Researcher: The target is a WYL domain-containing protein from Eubacteriales.

Target sequence: MVNYFLKASLERNQPITIIYMKDDEITERNIKVFEINNGNVKAFCFLRNQNRIFKIKNILSASFSQNGYKIAK

Starting nanobody: QVQLQESGGGLVQAGGSLRLSCAASGRTSSIYLMGWFRQAPGTEREFVAAIRVSDGRTYYADSVKGRFTISIDKAKNTVYLQMNSLKPEDTAVYYCAAVAYLGPTESETYWGQGTQVTVSS

Predicted complex (target, then binder):
């Protein structure tokens, strides 16, 4: 359930891992959500070390970041 | 340059099982994620499952959780999709995908040609 994890990340200030697809390109990203707007998520992207906007409809899977992930980058 | 070859599709009765395979060849050392998508006629391509190559972490669409299992044999660069308790709604062409690093923040996605799965009632 993608929306559950987005809300949990926002409310708990907790990193989540998403599978994201745009224009047939798939990415796996660790993010920390700080805002959920109608259809969009603003989150810090740990890979890019910057804030990004993700369309909720393009988030294919979400789960808590676990094993092997480090927040310090 | 990554090539993906799917196999294992076919016709099966509802409640049955199938196992799909996808073998990756070419420049496979940079692949970090492999997965399965599916597309029925007149619909958009739908995410099914993915697996992270480094540690085997899995991701599933809600519609298949508990019924499908993704796994990987790293030595063979092959990903599998075990599909149990199949329903007519699972009928689709199943596509393998692989995501490879091109650089620190860049990647490229490769798609297979698809294998047909048909679930009859």
């Amino acid at each position: 359930m993608v929306n559950y994890f987005l809300k949990a990340s926002l409310e708990r200030n907790q990193p989540i891992t998403i599978i994201y697809m745009k224009d047939d390109e798939i990415t796996e990203r660790n993010i920390k959500v700080f805002e959920i707007n109608n259809g969009n998520v603003k989150a810090f992207c740990f890979l890019r070390n910057q804030n990004r906007i993700f369309k909720i409809k393009n988030i294919l899977s979400a789960s808590f970041s676990q094993n092997g992930y480090k927040i310090a980058k | 340059q990554v090539q993906l070859q799917e196999s294992g599709g076919g016709l099966v009765q509802a409640g049955g099982s199938l196992r799909l395979s996808c073998a990756a060849s070419g420049r496979t050392s940079s692949i970090y994620l492999m997965g399965w998508f599916r597309q029925a006629p007149g619909t958009e391509r739908e995410f099914v499952a993915a697996i992270r190559v480094s540690d085997g972490r899995t991701y599933y669409a809600d519609s298949v959780k508990g019924r499908f299992t993704i796994s990987i044999d790293k030595a063979k660069n092959t990903v599998y999709l075990q599909m149990n308790s199949l329903k007519p709604e699972d009928t689709a062409v199943y596509y393998c995908a692989a995501v490879a690093y091109l650089g620190p923040t860049e990647s490229e996605t490769y798609w297979g040609q698809g294998t047909q799965v048909t679930v009859s009632s």

Modeller: Every structure and effect described here comes from a computed prediction of the interface, not from measurement.

Researcher: Numbering each chain sequentially, the first trial is p.Thr109Trp in the binder's CDR3. The threonine lies against target Glu25 and Ile26, hydrogen bonding to both. What happens?

Modeller: The design ranks far lower, so the starting nanobody remains the template, the design we edit next. The variant has no reliable placement on the target. An indole is probably too bulky for this close, polar contact.

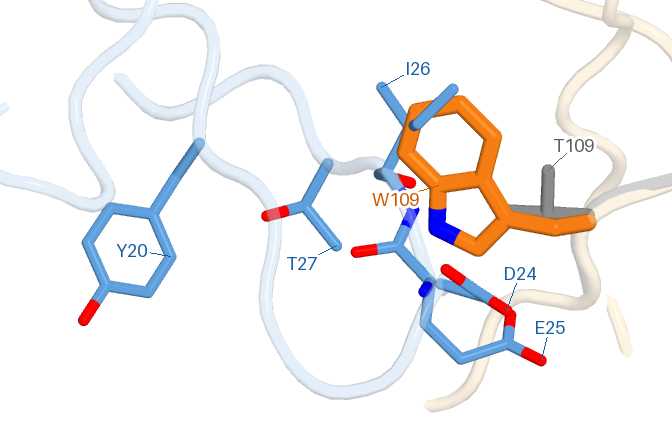
The p.Thr109Trp variant laid onto the template's pose, with the old side chain gray, the new one orange, and target residues including Glu25 and Ile26 blue. The close-ups each come from a single predicted structure, whose polar contacts are dashed; only those that persist from model to model count as bonds in the text.

Researcher: What about p.Leu33Phe in CDR1, where leucine rests on target Ile19?

Modeller: Computed binding goes down sharply, and the complex becomes uncertain. Both side chains are hydrophobic, so the rigid ring's shape may be the problem.

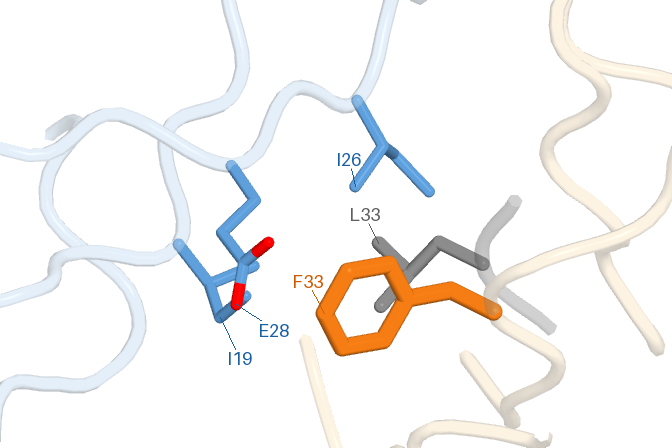
The edit p.Leu33Phe beside target Ile19, Ile26 and Glu28.

Researcher: Next is p.Asp55Gln + p.Val99Leu. Asp55 in CDR2 has no stable contact, while Val99 in CDR3 sits against target Ile26.

Modeller: This ranks lower. Leu99 reaches target Thr27 as well as Ile26, but binder Leu33 leaves target Ile19, and binder Thr105 loses its backbone hydrogen bond to target Arg48. The longer leucine may displace its neighbours, though its effect isn't isolated.

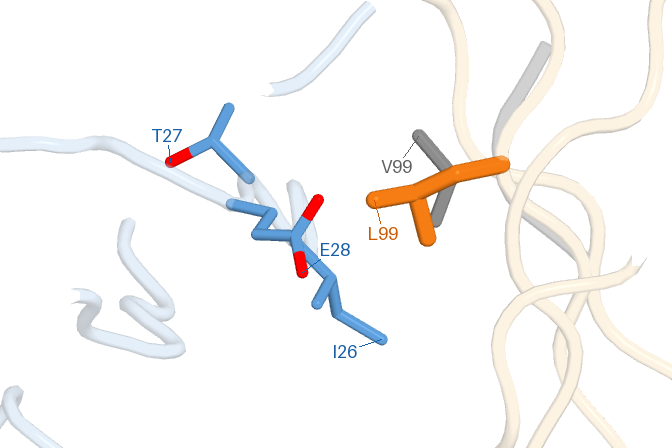
The edit p.Val99Leu with target Ile26, Thr27 and Glu28.

Researcher: And p.Ala97Pro + p.Val99Tyr + p.Glu108Arg, all in CDR3? Val99 contacts target Ile26, Ala97 grazes it, and Glu108 grazes target Glu25.

Modeller: It ranks much lower, with no dependable pose. Proline could distort the loop's base, or tyrosine could crowd target Ile26.

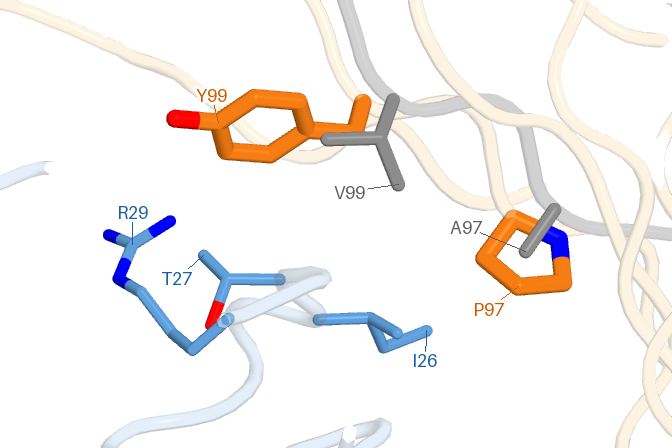
The edits p.Val99Tyr + p.Ala97Pro near target Ile26, Thr27 and Arg29.

Researcher: Also in CDR3 is p.Pro104Arg + p.Glu108Lys. The old residues only brush target Leu47 and Glu25, respectively.

Modeller: Computed binding goes up, and both edits enter the template. Arg104 hydrogen bonds to the backbone of target Leu47. Lys108 still hardly meets target Glu25, but replacing an acid near that glutamate may ease repulsion. Either edit could be responsible.

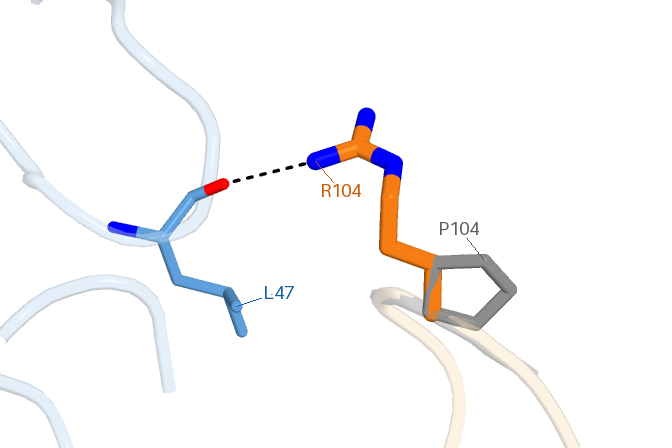
The edit p.Pro104Arg beside target Leu47.

Researcher: What does p.Ser107Trp do? This CDR3 serine lightly touches target Glu25, Ile26 and Thr27.

Modeller: The variant ranks far below the template. Trp107 lies against target Thr27 and Leu47, but binder Arg104 and Trp111 lose their hydrogen bonds to the target backbone at Leu47 and Asp24. The loop probably shifts to accommodate the ring.

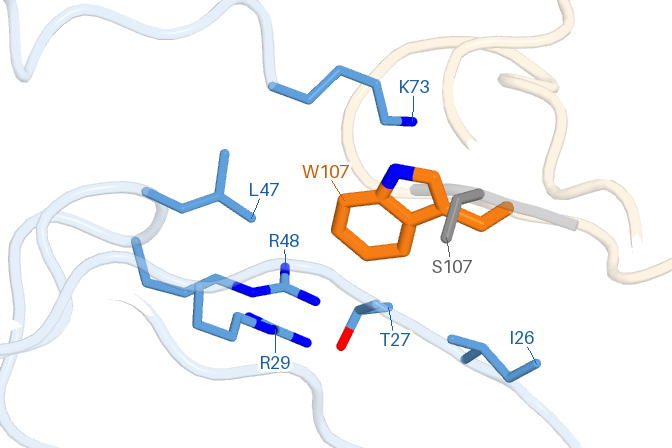
The edit p.Ser107Trp among target residues including Thr27 and Leu47.

Researcher: Consider p.Leu33Arg + p.Arg52Tyr + p.Thr105Ser. Leu33 contacts target Ile19, Arg52 in CDR2 forms a salt bridge with target Glu28, and Thr105 in CDR3 leans on target Arg48.

Modeller: Computed binding drops steeply, leaving no trustworthy pose. Putting a charge against a hydrophobic residue and removing a salt bridge are both plausible causes.

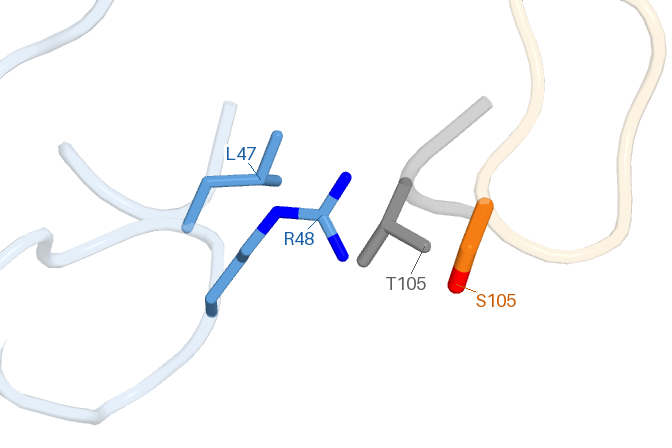
The edit p.Thr105Ser near target Leu47 and Arg48, with the variant laid onto the template's pose.

Researcher: How about p.Ser107Ile, at the serine that skims target Glu25 through Thr27?

Modeller: That ranks far lower. Ile107 meets target Thr27, and binder Asp62 picks up target Met1. However, binder Arg57 and Arg104 lose hydrogen bonds to target Thr17 and Leu47, and binder Thr105 leaves target Arg48. As with tryptophan, bulk here seems to disturb contacts elsewhere.

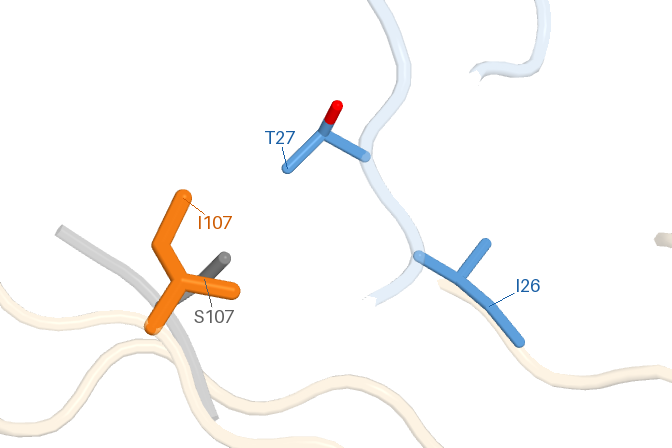
The edit p.Ser107Ile with target Ile26 and Thr27.

Researcher: Now p.Arg52Leu + p.Arg57Asn + p.Thr105Asp. Arg52 pairs with target Glu28, and Thr105 contacts target Arg48. Arg57 in CDR2 hydrogen bonds to the target's Thr17, Ser63 and Phe64 backbone, and touches its Gln66.

Modeller: Computed binding goes down a long way. Leu52 touches target Glu28 without a salt bridge, Asn57 has no lasting contact, and Asp105 only grazes the target. Binder Tyr59 and Arg104 also lose hydrogen bonds. Dismantling CDR2's polar network probably contributes.

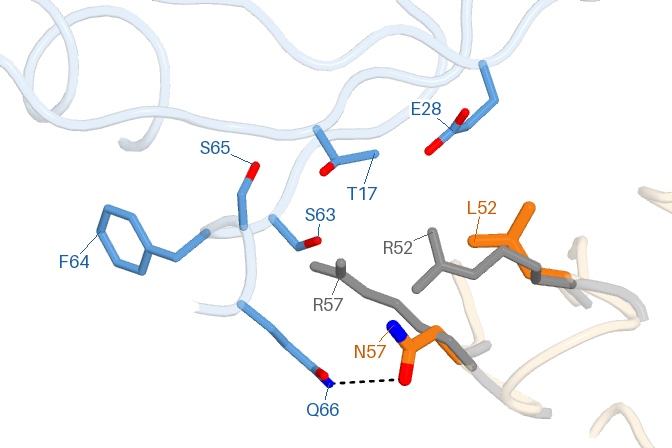
The edits p.Arg57Asn + p.Arg52Leu with target residues including Thr17, Glu28 and Ser63.

Researcher: What of p.Tyr59Ala + p.Lys108Ser? Tyr59 in CDR2 covers target Thr17, Ile19 and Glu28, hydrogen bonding to the glutamate. Lys108 just reaches target Glu25.

Modeller: The pair ranks much lower. Ala59 merely brushes target Ile19 and Ser61, Ser108 stays peripheral, and binder Arg57 and Arg104 each lose a hydrogen bond. The missing ring is my suspect, but a charge disappears too.

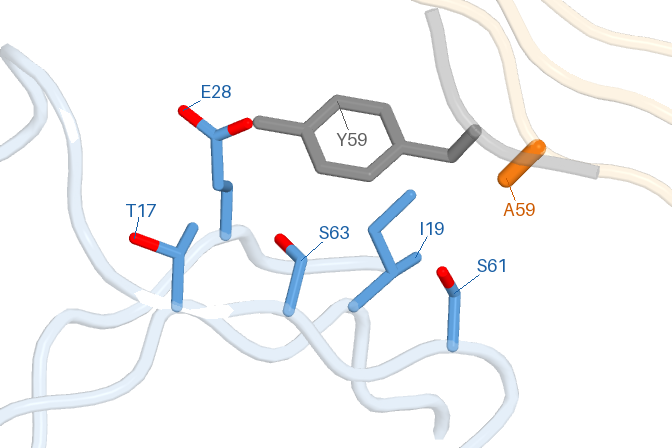
The edit p.Tyr59Ala with target residues including Thr17, Ile19 and Glu28.

Researcher: Next, in CDR3, is p.Tyr101Asn + p.Thr105Tyr. Tyr101 has no consistent partner, and Thr105 rests on target Arg48.

Modeller: The ranking is essentially unchanged, so the template stays. Asn101 finds no partner either. Tyr105 contacts target Leu47 and Arg48, its backbone hydrogen bonding to the latter, and binder Asp62 meets target Met1. Binder Arg104 loses its bond to target Leu47, so gains and losses may cancel.

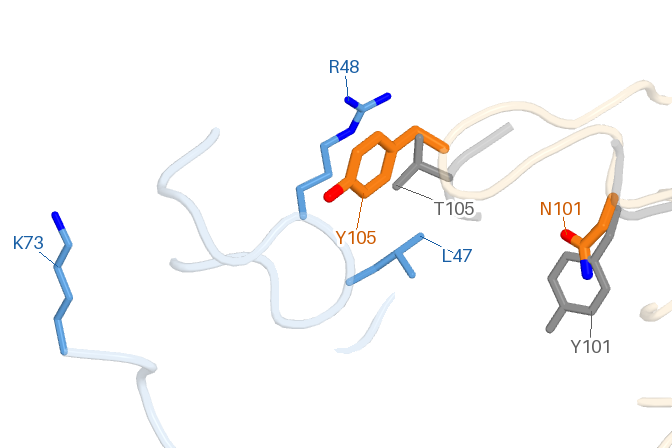
The edits p.Thr105Tyr + p.Tyr101Asn near target Leu47, Arg48 and Lys73.

Researcher: And p.Tyr59Gly alone, at the tyrosine spanning target Thr17, Ile19 and Glu28?

Modeller: Computed binding falls heavily. Gly59 only skims target Ser61, and binder Arg57 and Arg104 again lose hydrogen bonds. Together with the alanine trial, this suggests the site needs tyrosine's broad ring, its hydroxyl, or both.

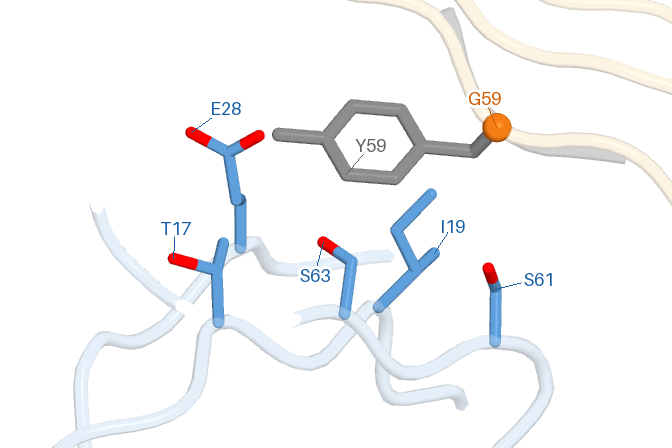
The edit p.Tyr59Gly with target residues including Ile19, Glu28 and Ser61.

Researcher: What follows from p.Arg52Tyr + p.Tyr101Asp? Arg52 makes the salt bridge to target Glu28, while Tyr101 has no stable contact.

Modeller: This ranks far lower. Tyr52 hydrogen bonds to target Glu28 and Asp101 grazes target Ala72, but binder Arg57 loses its bonds to target Thr17, Ser63 and Phe64. A neutral ring may be a poor substitute for the charge pair, though the edits aren't separated.

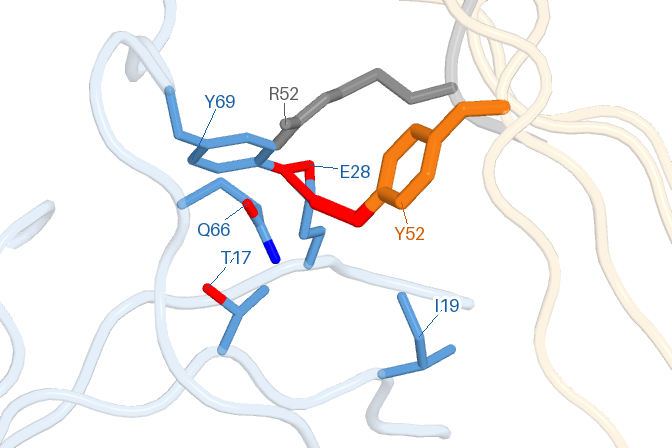
The edit p.Arg52Tyr with target residues including Thr17 and Glu28.

Researcher: Then p.Val99Met, at the valine against target Ile26?

Modeller: Computed binding goes down sharply. Met99 keeps that contact, but the binder's framework residues Phe37 and Trp111 both come away from target Met21. The longer chain may prop this hydrophobic patch apart.

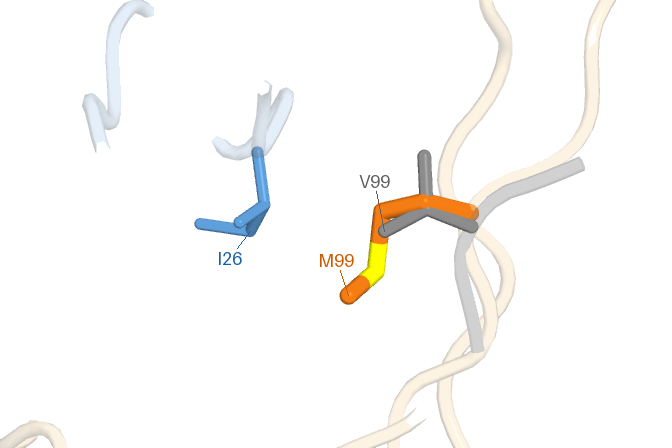
The edit p.Val99Met beside target Ile26.

Researcher: Take p.Val99Asn + p.Tyr101Leu + p.Ser107Thr. Val99 contacts target Ile26, Tyr101 lacks a regular partner, and Ser107 brushes target Glu25 through Thr27.

Modeller: It ranks much lower. Asn99 hydrogen bonds to the backbone of target Ile26, while Leu101 and Thr107 engage little or not at all. Binder Leu33 and Phe47 gain contacts, and binder Arg104 loses its hydrogen bond. These changes don't explain so large a fall.

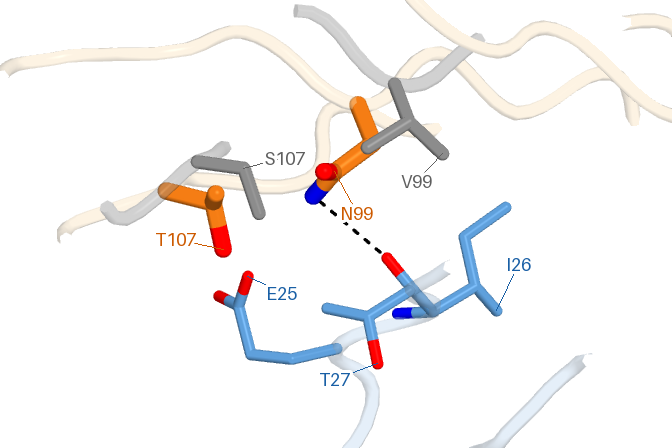
The edits p.Val99Asn + p.Ser107Thr with target Glu25, Ile26 and Thr27.

Researcher: How does p.Met34Tyr + p.Asp55Gly + p.Lys108Arg fare? Met34 in CDR1 has no stable contact, Asp55 in this template hydrogen bonds to target Tyr69, and Lys108 grazes target Glu25.

Modeller: It ranks higher and becomes the template. Neither Tyr34 nor Gly55 holds a target contact, and Arg108 still only grazes the glutamate. The contacts offer no explanation, though loop shape might matter.

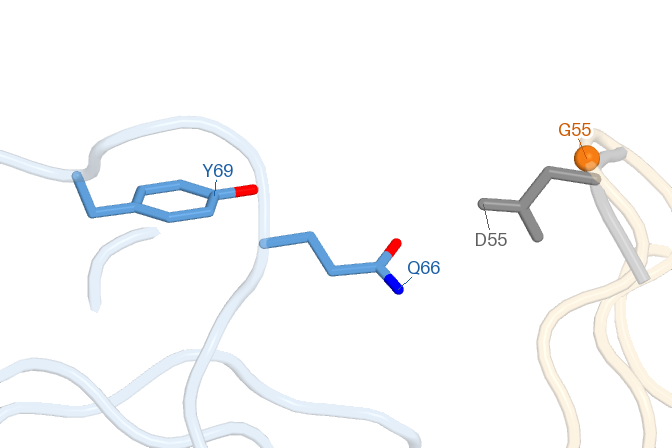
The edit p.Asp55Gly near target Gln66 and Tyr69.

Researcher: What about p.Val99Asp? The valine still sits against target Ile26.

Modeller: Computed binding goes up, and the edit is carried forward. Asp99 keeps that contact despite lying near the like charge of target Glu25. Binder Tyr32 gains a hydrogen bond to the backbone of target Glu28, and binder Leu33 settles onto target Ile19 and Ile26, while binder Thr109 loses its packing against the latter. A short side chain may let CDR1 approach, although the similarly sized asparagine, in a combined edit, brings no such rise.

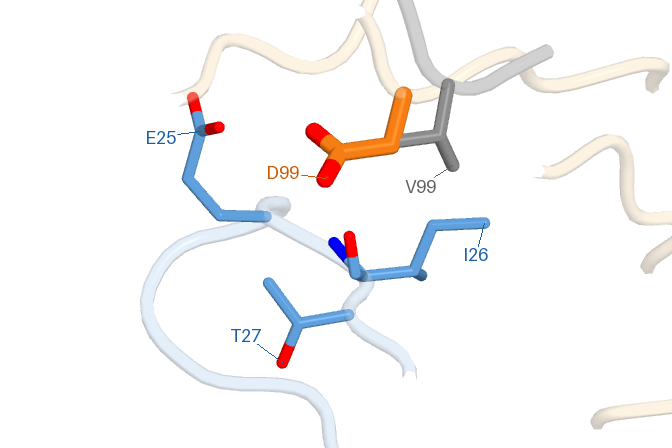
The edit p.Val99Asp with target Glu25, Ile26 and Thr27.

Researcher: Next is p.Gly55Asp + p.Arg57His + p.Thr109Ser. Gly55 has no regular contact, Arg57 hydrogen bonds to target Thr17, Ser63 and Phe64, and Thr109 to target Glu25 and Ile26.

Modeller: The design ranks higher, so all three join the template. The restored Asp55 brushes target Gln66, His57 rests on and hydrogen bonds to target Ser63, and Ser109 preserves threonine's hydrogen bonds. Binder Tyr59 now bonds to target Thr17, while binder Tyr32 and Ala50 gain packing against target Glu28 and Ile19. Smaller side chains may allow a closer fit, but no single edit can take the credit.

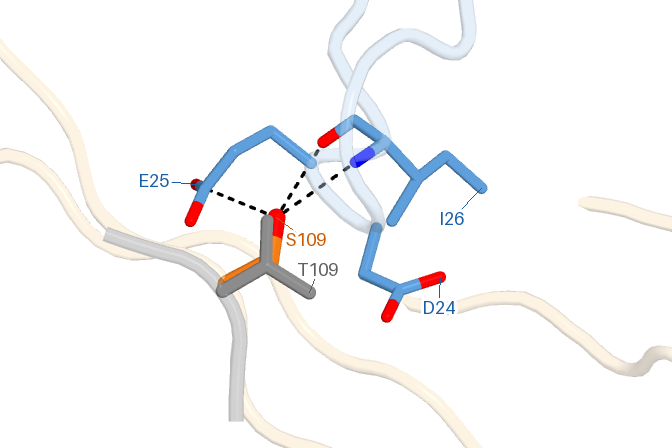
The edit p.Thr109Ser with target Asp24, Glu25 and Ile26.

Researcher: And p.Arg104Asp + p.Ser109Asn? Arg104 now only skims target Leu47, while Ser109 hydrogen bonds to target Glu25 and Ile26.

Modeller: Computed binding goes down steeply. Asp104 grazes target Leu47 and Lys73. Asn109 keeps the bond to target Ile26 but loses those to Glu25. The salt bridge from binder Arg45 to target Asp24 also goes, along with the new contacts of binder Ala50 and Tyr59. The amide may fit less well than a hydroxyl, or the charge reversal may be costly.

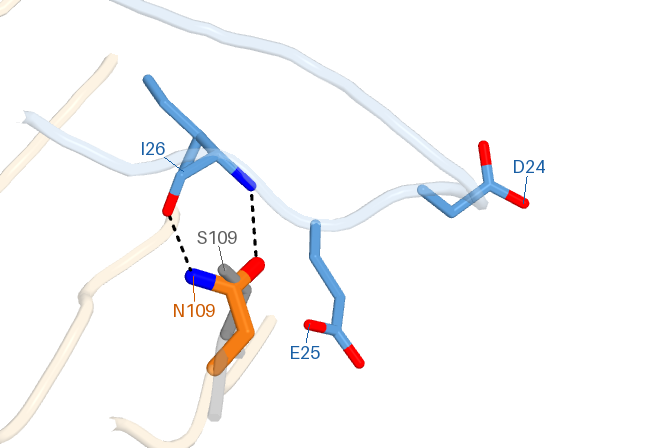
The edit p.Ser109Asn with target Asp24, Glu25 and Ile26.

Researcher: Which design ranks highest overall?

Modeller: The current template, which ranks far above the start and differs from it by p.Met34Tyr + p.Arg57His + p.Val99Asp + p.Pro104Arg + p.Glu108Arg + p.Thr109Ser. Its interface is confidently predicted.

Final sequence: QVQLQESGGGLVQAGGSLRLSCAASGRTSSIYLYGWFRQAPGTEREFVAAIRVSDGHTYYADSVKGRFTISIDKAKNTVYLQMNSLKPEDTAVYYCAADAYLGRTESRSYWGQGTQVTVSS

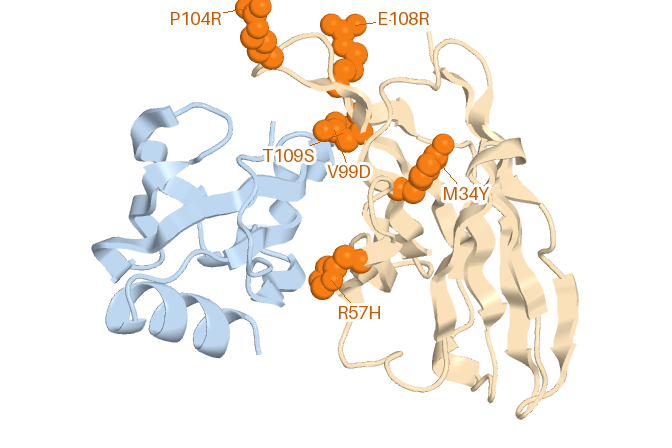
The whole final complex, with the target pale blue, the binder pale orange, and side chains that differ from the start as orange spheres.

Researcher: So what does this target want from a binder?

Modeller: The predictions favor hydrophobic cover for the target's strand residues Ile19, Met21, Ile26 and Leu60, supplied by binder Leu33 and the framework's Phe37, Phe47 and Trp111. Around that patch, they favor partners for the target's acids: binder Arg52 and Tyr59 for target Glu28, binder Arg45 for target Asp24, and a small hydroxyl side chain at binder position 109 for target Glu25.

Elsewhere on the binder, they favor aspartate at 99, serine at 107, and histidine or arginine at 57 to reach target Ser63. Positive charges at 104 and 108 look useful, though only combined edits support them. The changes they disfavor are a ring at 33, longer side chains at 99, added bulk at 107 or 109, and loss of Arg52 or Tyr59.